Substitutions in a nanobody directed at a putative Se/S carrier domain

The starting design is a 122-residue nanobody (VHH), modelled against a putative Se/S carrier protein-like domain-containing protein from Spirochaetia. All structures and outcomes described here are computed predictions, and none has been verified by measurement.

Target sequence: MLFIATFFTHFGAIKFREFAKKQNLECILMPVPRVLSSSCGTCARYKAEHWDIGFSDEALEGVFSLDKGDGYEQLFKAKE

Starting nanobody: QVQLQESGGGSVQAGGSLTLSCAASGYTDNIFVMGWFRQAPGKENEGVAAINLIGGRTTYADSVKGRFTISRDNAKDTVYLRMNSLKPEDTAIYYCASVVYDEDEDYSSMYWGQGTQVTVSS

Predicted structure:
């Protein structure tokens, strides 16, 4: 399944990419899609069996599923 | 494919200032984030400051907020880190980093500079 993670900081995105790569997951950093908003404008698109890959950094802002056409389903939202 | 060259490091006393530069060359059209990381001996690499070249949004580590400022040249191939009120804890090798995204090739990569030493003495 494909997911998009958004972050409060660019550093969180970079850390997430390294964390995903250590698990041999496909993961790229990209500008946040127009239909989503995020604090820093950088997101990670990754492929996994489950959205939660064990990334426990406070920089993780949200996670979205890419299952449904043009829509994004929100699966996780960090509190402020 | 992207080369990053840092400059501006050196030694200063606590309370002093330095400005670091990072010049990008090569295939720079698809860079969308540039930033600075630092590593002190025996410590993990730490993010310091970053700027999103799409829209100009900046991010800072809490430990440097209010003291460091990241900015970019209008040509967007050079970024600067102005470091004020330096502390001995800021002593580290500072690395420039860039993130590339090519939408047409669905490709992303990161590039790092060689690092520049900053030493802050009390």
């Amino acid at each position: 399944m494909l997911f998009i993670a958004t972050f409060f900081t660019h550093f969180g995105a970079i850390k997430f990419r390294e964390f995903a790569k250590k698990q041999n997951l496909e993961c790229i950093l990209m500008p946040v899609p127009r239909v989503l908003s995020s604090s820093c404008g950088t997101c990670a698109r990754y492929k996994a069996e489950h959205w939660d890959i064990g990334f426990s950094d406070e920089a993780l802002e949200g996670v979205f599923s890419l299952d449904k056409g043009d829509g994004y389903e929100q699966l996780f939202k960090a509190k402020e | 494919q992207v080369q990053l060259q840092e400059s501006g490091g050196g030694s200063v006393q606590a309370g002093g200032s330095l400005t670091l530069s990072c010049a990008a060359s090569g295939y720079t059209d698809n860079i969308f984030v540039m930033g600075w990381f630092r590593q002190a001996p025996g410590k993990e690499n730490e993010g310091v400051a970053a700027i999103n070249l799409i829209g100009g949004r900046t991010t800072y580590a809490d430990s440097v907020k209010g003291r460091f400022t990241i900015s970019r040249d209008n040509a967007k191939d050079t970024v600067y880190l102005r470091m004020n009120s330096l502390k001995p804890e800021d002593t580290a090798i500072y690395y420039c980093a860039s993130v590339v995204y090519d939408e047409d090739e669905d490709y992303s990569s990161m590039y790092w500079g060689q690092g520049t030493q900053v030493t802050v003495s009390s």

Residues are numbered sequentially along each chain, without an antibody numbering scheme. The nanobody sits across a helix, a strand and a loop of the target. On the helix, target H10, F11 and I14 meet binder V33 (CDR1), F37 (framework), A50 (CDR2) and M110 (CDR3). The target strand from I28 to P31 is covered mainly by binder F32, V99, Y101 and S108. Binder N52 and R57 hydrogen-bond to the loop backbone at target C40 and S39, and binder D106 forms a salt bridge with target R45.

Each mutant is built from, and compared with, the best design so far, called the reference. Substitutions are always in the binder.

1. The first mutant combines A50I and T59V in CDR2. In the reference, A50 lies against target H10 and F11, and T59 against T9 and F11. Calculations indicate that the pair disfavors complex formation, so the reference stands. I50 keeps both neighbors, but V59 reaches only F11. Binder N52 gains a hydrogen bond to target H10, while binder R57 loses contact with C40. Isoleucine may crowd the helix, or position 59 may miss its polar hydroxyl; the two effects cannot be separated here.

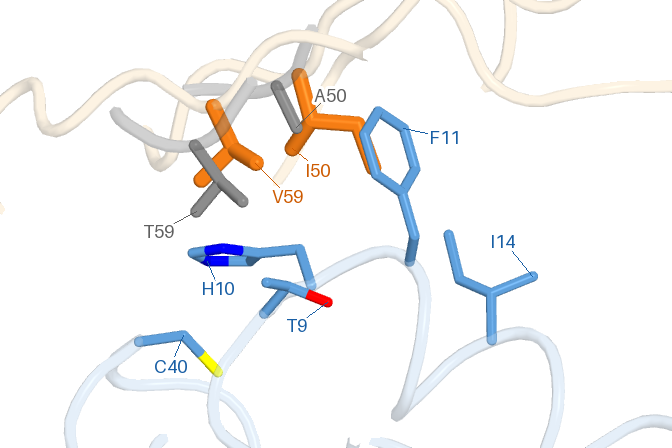
T59V and A50I near target T9, H10 and F11, with old side chains in gray, new ones in orange and target residues in blue. Dashes in these pictures mark polar contacts in a single prediction; a bond that most other predictions lack is treated as absent in the text.

2. G55N adds a side chain at a CDR2 position that has no lasting contact with the target. It is expected to leave the strength of the complex about the same, and it is not kept. N55 only grazes target C40 and G41, and binder R57 loses its contact with C40. So marginal a position probably offers little new surface to bury.

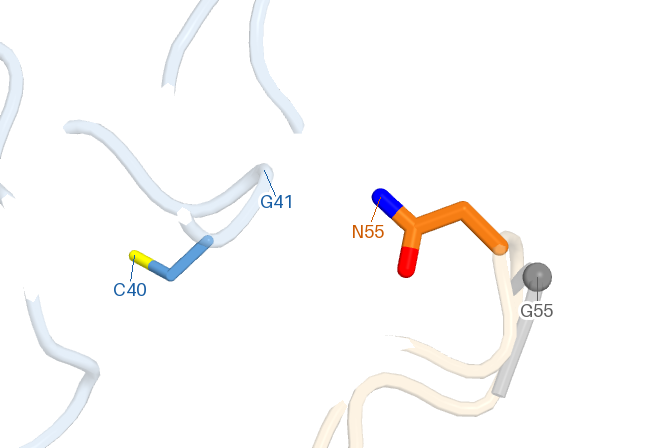
G55N beside target C40 and G41.

3. This mutant pairs T59Q with M110D. T59 touches target T9 and F11, and M110 rests on target I14. The mutant is predicted to bind more tightly and becomes the reference. Q59 now meets T9 and C40, while D110 forms a salt bridge with target R17. The binder gives up contacts from N52 to H10, R57 to C40 and V99 to L29. Glutamine's longer reach and the new charge pair could each outweigh these losses, but neither substitution is tested alone.

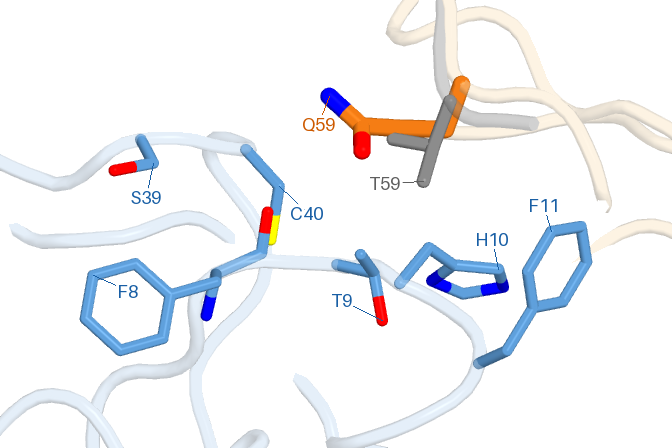
T59Q among target T9, H10, F11 and C40.

4. R57G and D110A remove two charged side chains. R57 lies along target S39 and hydrogen-bonds to the backbone of S38 and S39, and D110 pairs with target R17. Compared with the reference, the mutant gives looser predicted binding and is set aside. G57 makes no lasting contact, and A110 touches R17 without a salt bridge. Binder N52 and Q59 both lose their hold on C40, although Q59 gains contact with H10 and a hydrogen bond to the F8 backbone, and V99 reaches I14. The lost polar links are a likely cause, with each substitution's share unknown.

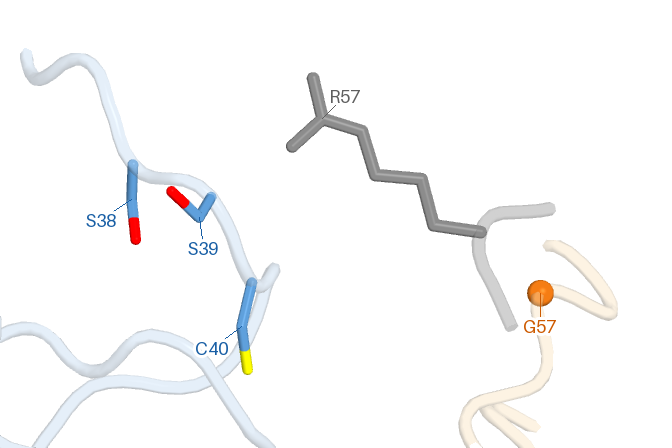
R57G next to target S38, S39 and C40.

5. V33L lengthens the CDR1 side chain that rests on target H10. The substitution reduces predicted affinity and is not kept. L33 still touches H10, but the surroundings shift: binder N52 and R57 regain H10 and C40 respectively, Q59 loses C40, and D110 comes close to the like-charged target E18. The larger residue may nudge the binder into a less favorable position on the helix.

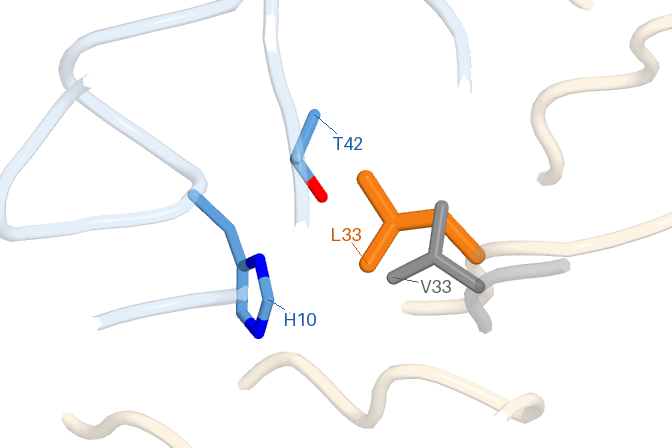
V33L with target H10 and T42.

6. G55N is now made in the reference carrying Q59 and D110, where G55 again has no lasting target contact. Calculations indicate that it favors complex formation, and this mutant becomes the reference. N55 merely brushes target G41, while binder N52 loses its hydrogen bond to C40 and R57 no longer lies against S39. These contacts do not explain the gain. Since the same substitution is neutral in mutant 2, its effect may depend on the surrounding sequence.

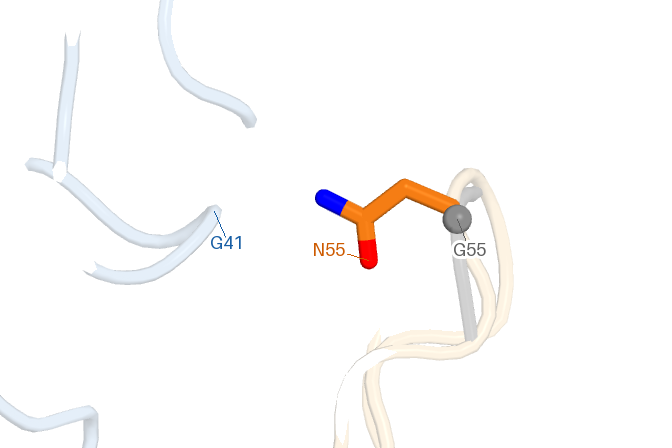
G55N beside target G41.

7. V33F places an aromatic ring where valine meets target H10. It is expected to weaken the complex greatly, and the reference stands. F33 retains H10, and binder N52 and V99 pick up H10 and L29, but D110 again approaches target E18. Leucine and phenylalanine both fare worse than valine here, the bulkier one more so, which suggests that space beside H10 is limited.

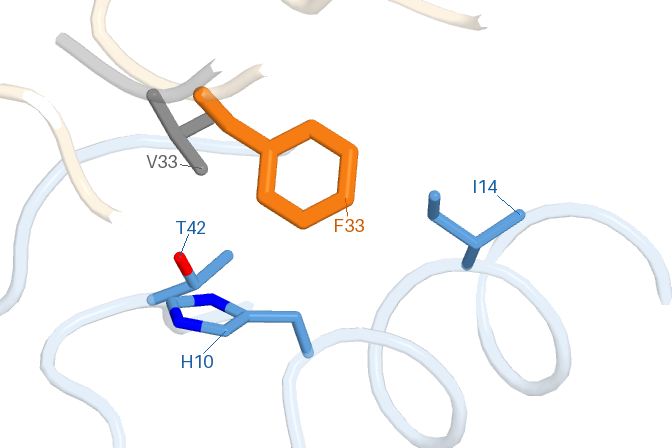
V33F with target H10, I14 and T42.

8. Y101I replaces the CDR3 tyrosine that lies across target I28, M30 and P31. Predicted binding is far looser than for the reference, and the mutant is dropped. The model cannot place it reliably on the target, so no new contacts can be described. A short, branched side chain probably cannot cover the stretch of strand that the flat ring spans.

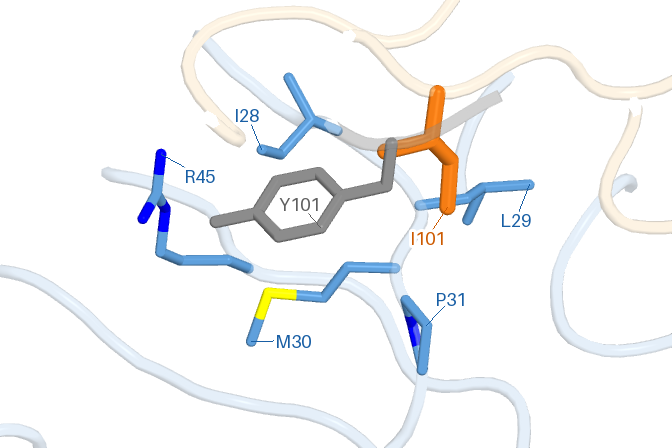
Y101I by target I28, M30 and P31.

9. N52L exchanges a polar CDR2 residue for a nonpolar one of similar size. In the current reference, N52 only skims target G41 and T42. The mutant gives looser predicted binding and is not kept. L52 settles against G41, and binder V99 regains L29, so added contact alone is no guarantee of improvement. Leucine cannot make the hydrogen bond to the C40 backbone that N52 forms in several other models, and may be a poor match for this loop's polar groups.

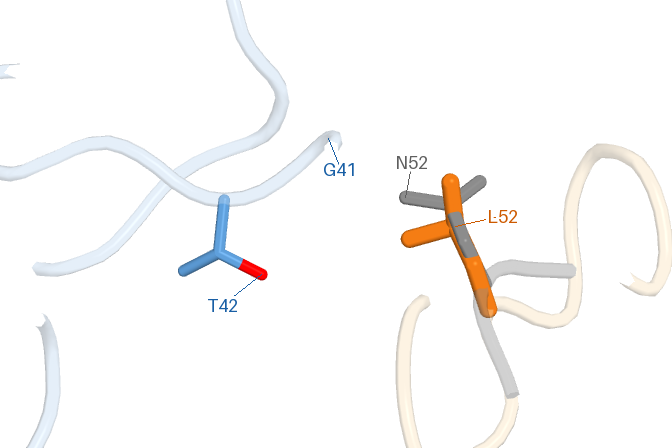
N52L beside target G41 and T42.

10. Y101M puts a long, flexible side chain in place of the ring covering target I28, M30 and P31. The substitution sharply reduces predicted affinity, and tyrosine stays. No dependable arrangement of the complex emerges. Taken with Y101I, this suggests that hydrophobicity is insufficient and that the site needs tyrosine's broad, rigid shape.

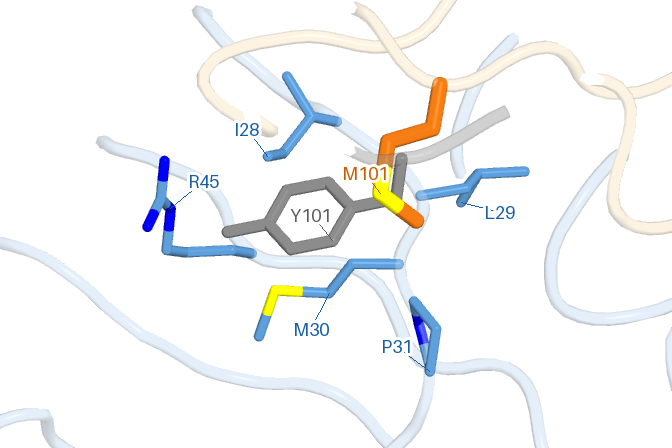
Y101M by target I28, M30 and P31.

11. This mutant combines A50L and S108P. A50 touches target H10 and F11, while S108 in CDR3 touches I28 and hydrogen-bonds to the backbone of L29. Calculations indicate that the pair strongly disfavors complex formation, and it is discarded. The binder's position on the target becomes uncertain. Proline has neither a hydroxyl nor a backbone NH to donate a hydrogen bond, and leucine may crowd the helix, as isoleucine may in mutant 1. Either could be responsible.

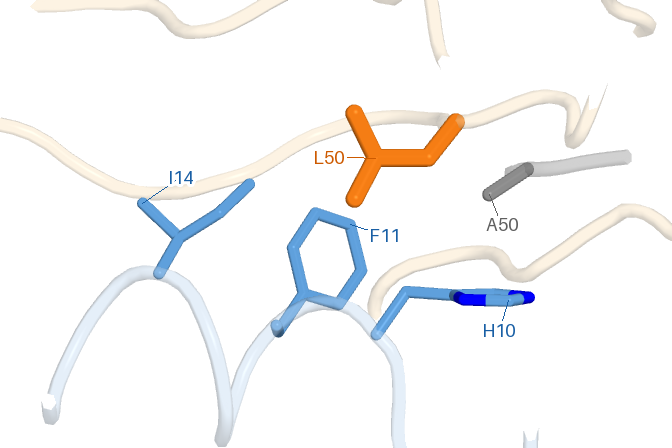
A50L facing target H10, F11 and I14.

12. F32M and Y101L replace two aromatic residues at once. F32 in CDR1 contacts target L29, M30, P31 and T42, and Y101 contacts I28, M30 and P31. The pair is expected to weaken the complex severely, so the reference stands. The model finds no convincing placement. Both rings that cover M30 and P31 are gone, and although blame cannot be divided, the result agrees with the other substitutions at 101.

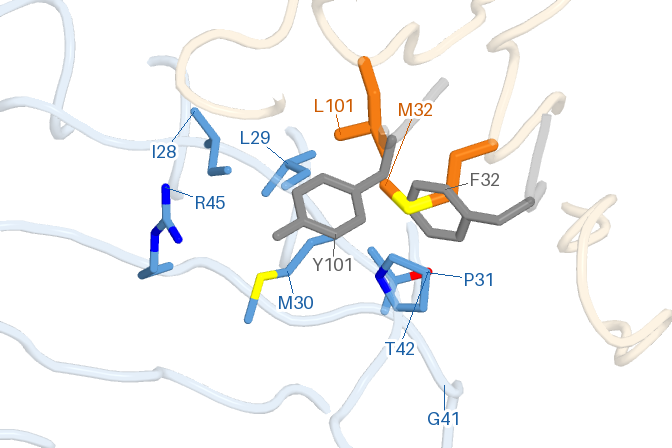
F32M and Y101L around target I28, L29, M30, P31 and T42.

13. D106G and S108T both alter CDR3. D106 forms the salt bridge with target R45, and S108 touches I28 and bonds to the L29 backbone. The mutant is predicted to bind more loosely and is not kept. G106 has only glancing contact with I28 and R45. T108 preserves the hydrogen bond but leans on L29 instead of I28. The missing charge pair is a plausible cause, though threonine's extra methyl group may also contribute.

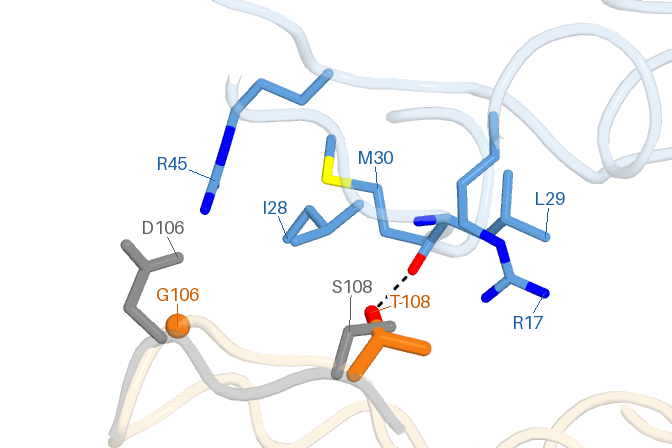
S108T and D106G near target I28, L29 and R45.

14. S108F, made alone, puts a large ring in place of the serine that meets target I28 and the L29 backbone. It gives much looser predicted binding than the reference and is dropped. The mutant cannot be positioned with any certainty. Of the replacements tried here, only threonine, which is small and keeps a hydroxyl, retains a defined complex. The site therefore seems to need a compact hydrogen-bonding residue.

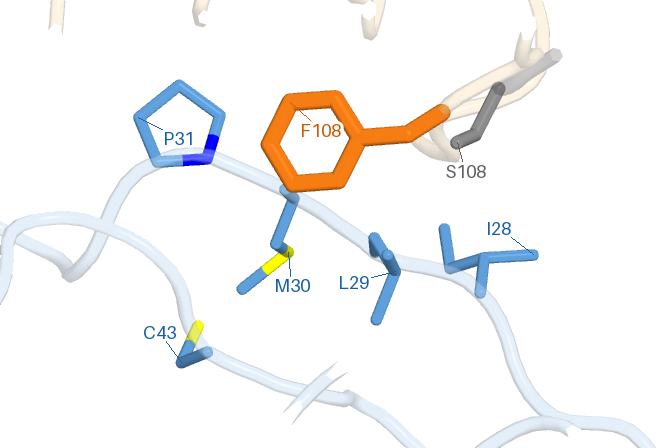
S108F, with the mutant laid onto the earlier design's pose, near target I28, L29 and M30.

15. F32M is now made alone, at the ring that touches target L29, M30, P31 and T42. The substitution greatly reduces predicted affinity, and phenylalanine stays. M32 keeps L29, M30 and P31 but loses T42. Binder Q59 gains a hydrogen bond to the target F8 backbone, and V99 reaches I14 and L29, without making up the difference. The ring probably fills the space between P31 and T42 in a way that a narrow, flexible chain cannot.

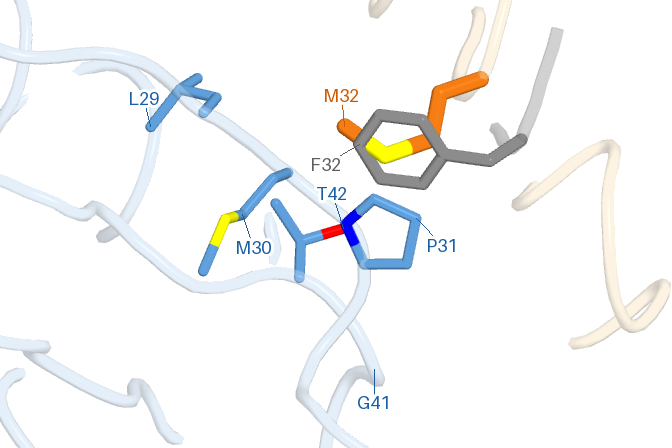
F32M with target L29, M30, P31 and T42.

16. V99F enlarges a CDR3 residue that, in the reference, only just reaches target H10 and L29. Calculations indicate that it favors complex formation, and the mutant becomes the reference. F99 sits against H10, I14 and L29, bridging helix and strand. Binder N52 recovers its hydrogen bond to the C40 backbone, while A50 loses H10. Valine apparently leaves a gap that the ring fills. The contrast with V33F is instructive: the same exchange beside the same histidine is unfavorable where valine already makes firm contact.

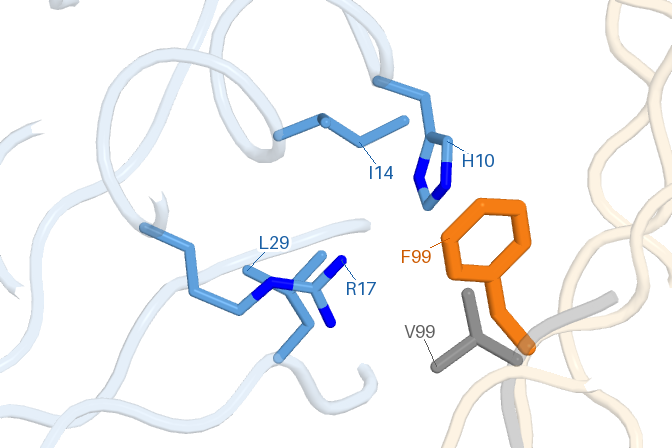
V99F with target H10, I14 and L29.

The best design overall is mutant 16, which carries G55N, T59Q, V99F and M110D. It is predicted to bind far better than the starting design, and its interface is modelled with confidence.

Final nanobody: QVQLQESGGGSVQAGGSLTLSCAASGYTDNIFVMGWFRQAPGKENEGVAAINLINGRTQYADSVKGRFTISRDNAKDTVYLRMNSLKPEDTAIYYCASFVYDEDEDYSSDYWGQGTQVTVSS

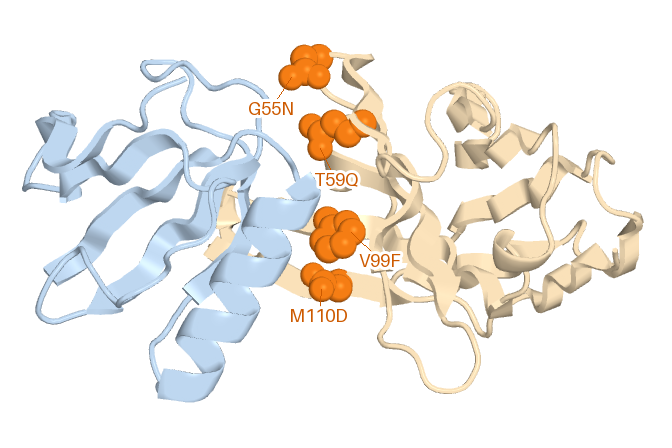
The whole final complex, with the target in pale blue, the binder in pale orange and the side chains that differ from the start as orange spheres.

For this target, the predictions favor an aromatic core. Binder F32 and Y101 cover the strand around target M30 and P31, and F99 fills the space between H10, I14 and L29. Binder F37, on target F11 and I14, and I54, on P31, add nonpolar contact but are never varied. Beside this core, small residues are preferred: valine at 33 against H10, serine at 108 against the L29 backbone and, less certainly, alanine at 50 against F11.

Around the edge, the predictions favor polar partners. Binder D106 and D110 pair with target R45 and R17, N52 and R57 bond to the loop backbone from S38 to C40, and Q59 touches T9 and bonds to the H10 backbone. Most of these preferences rest on paired substitutions, and the benefit of N55 appears in only one background. The changes to avoid, on these predictions, are aliphatic replacements for the rings at 32 and 101, added bulk at 33 or 108, leucine at 52, and removal of the charged side chains that meet the target's arginines and loop.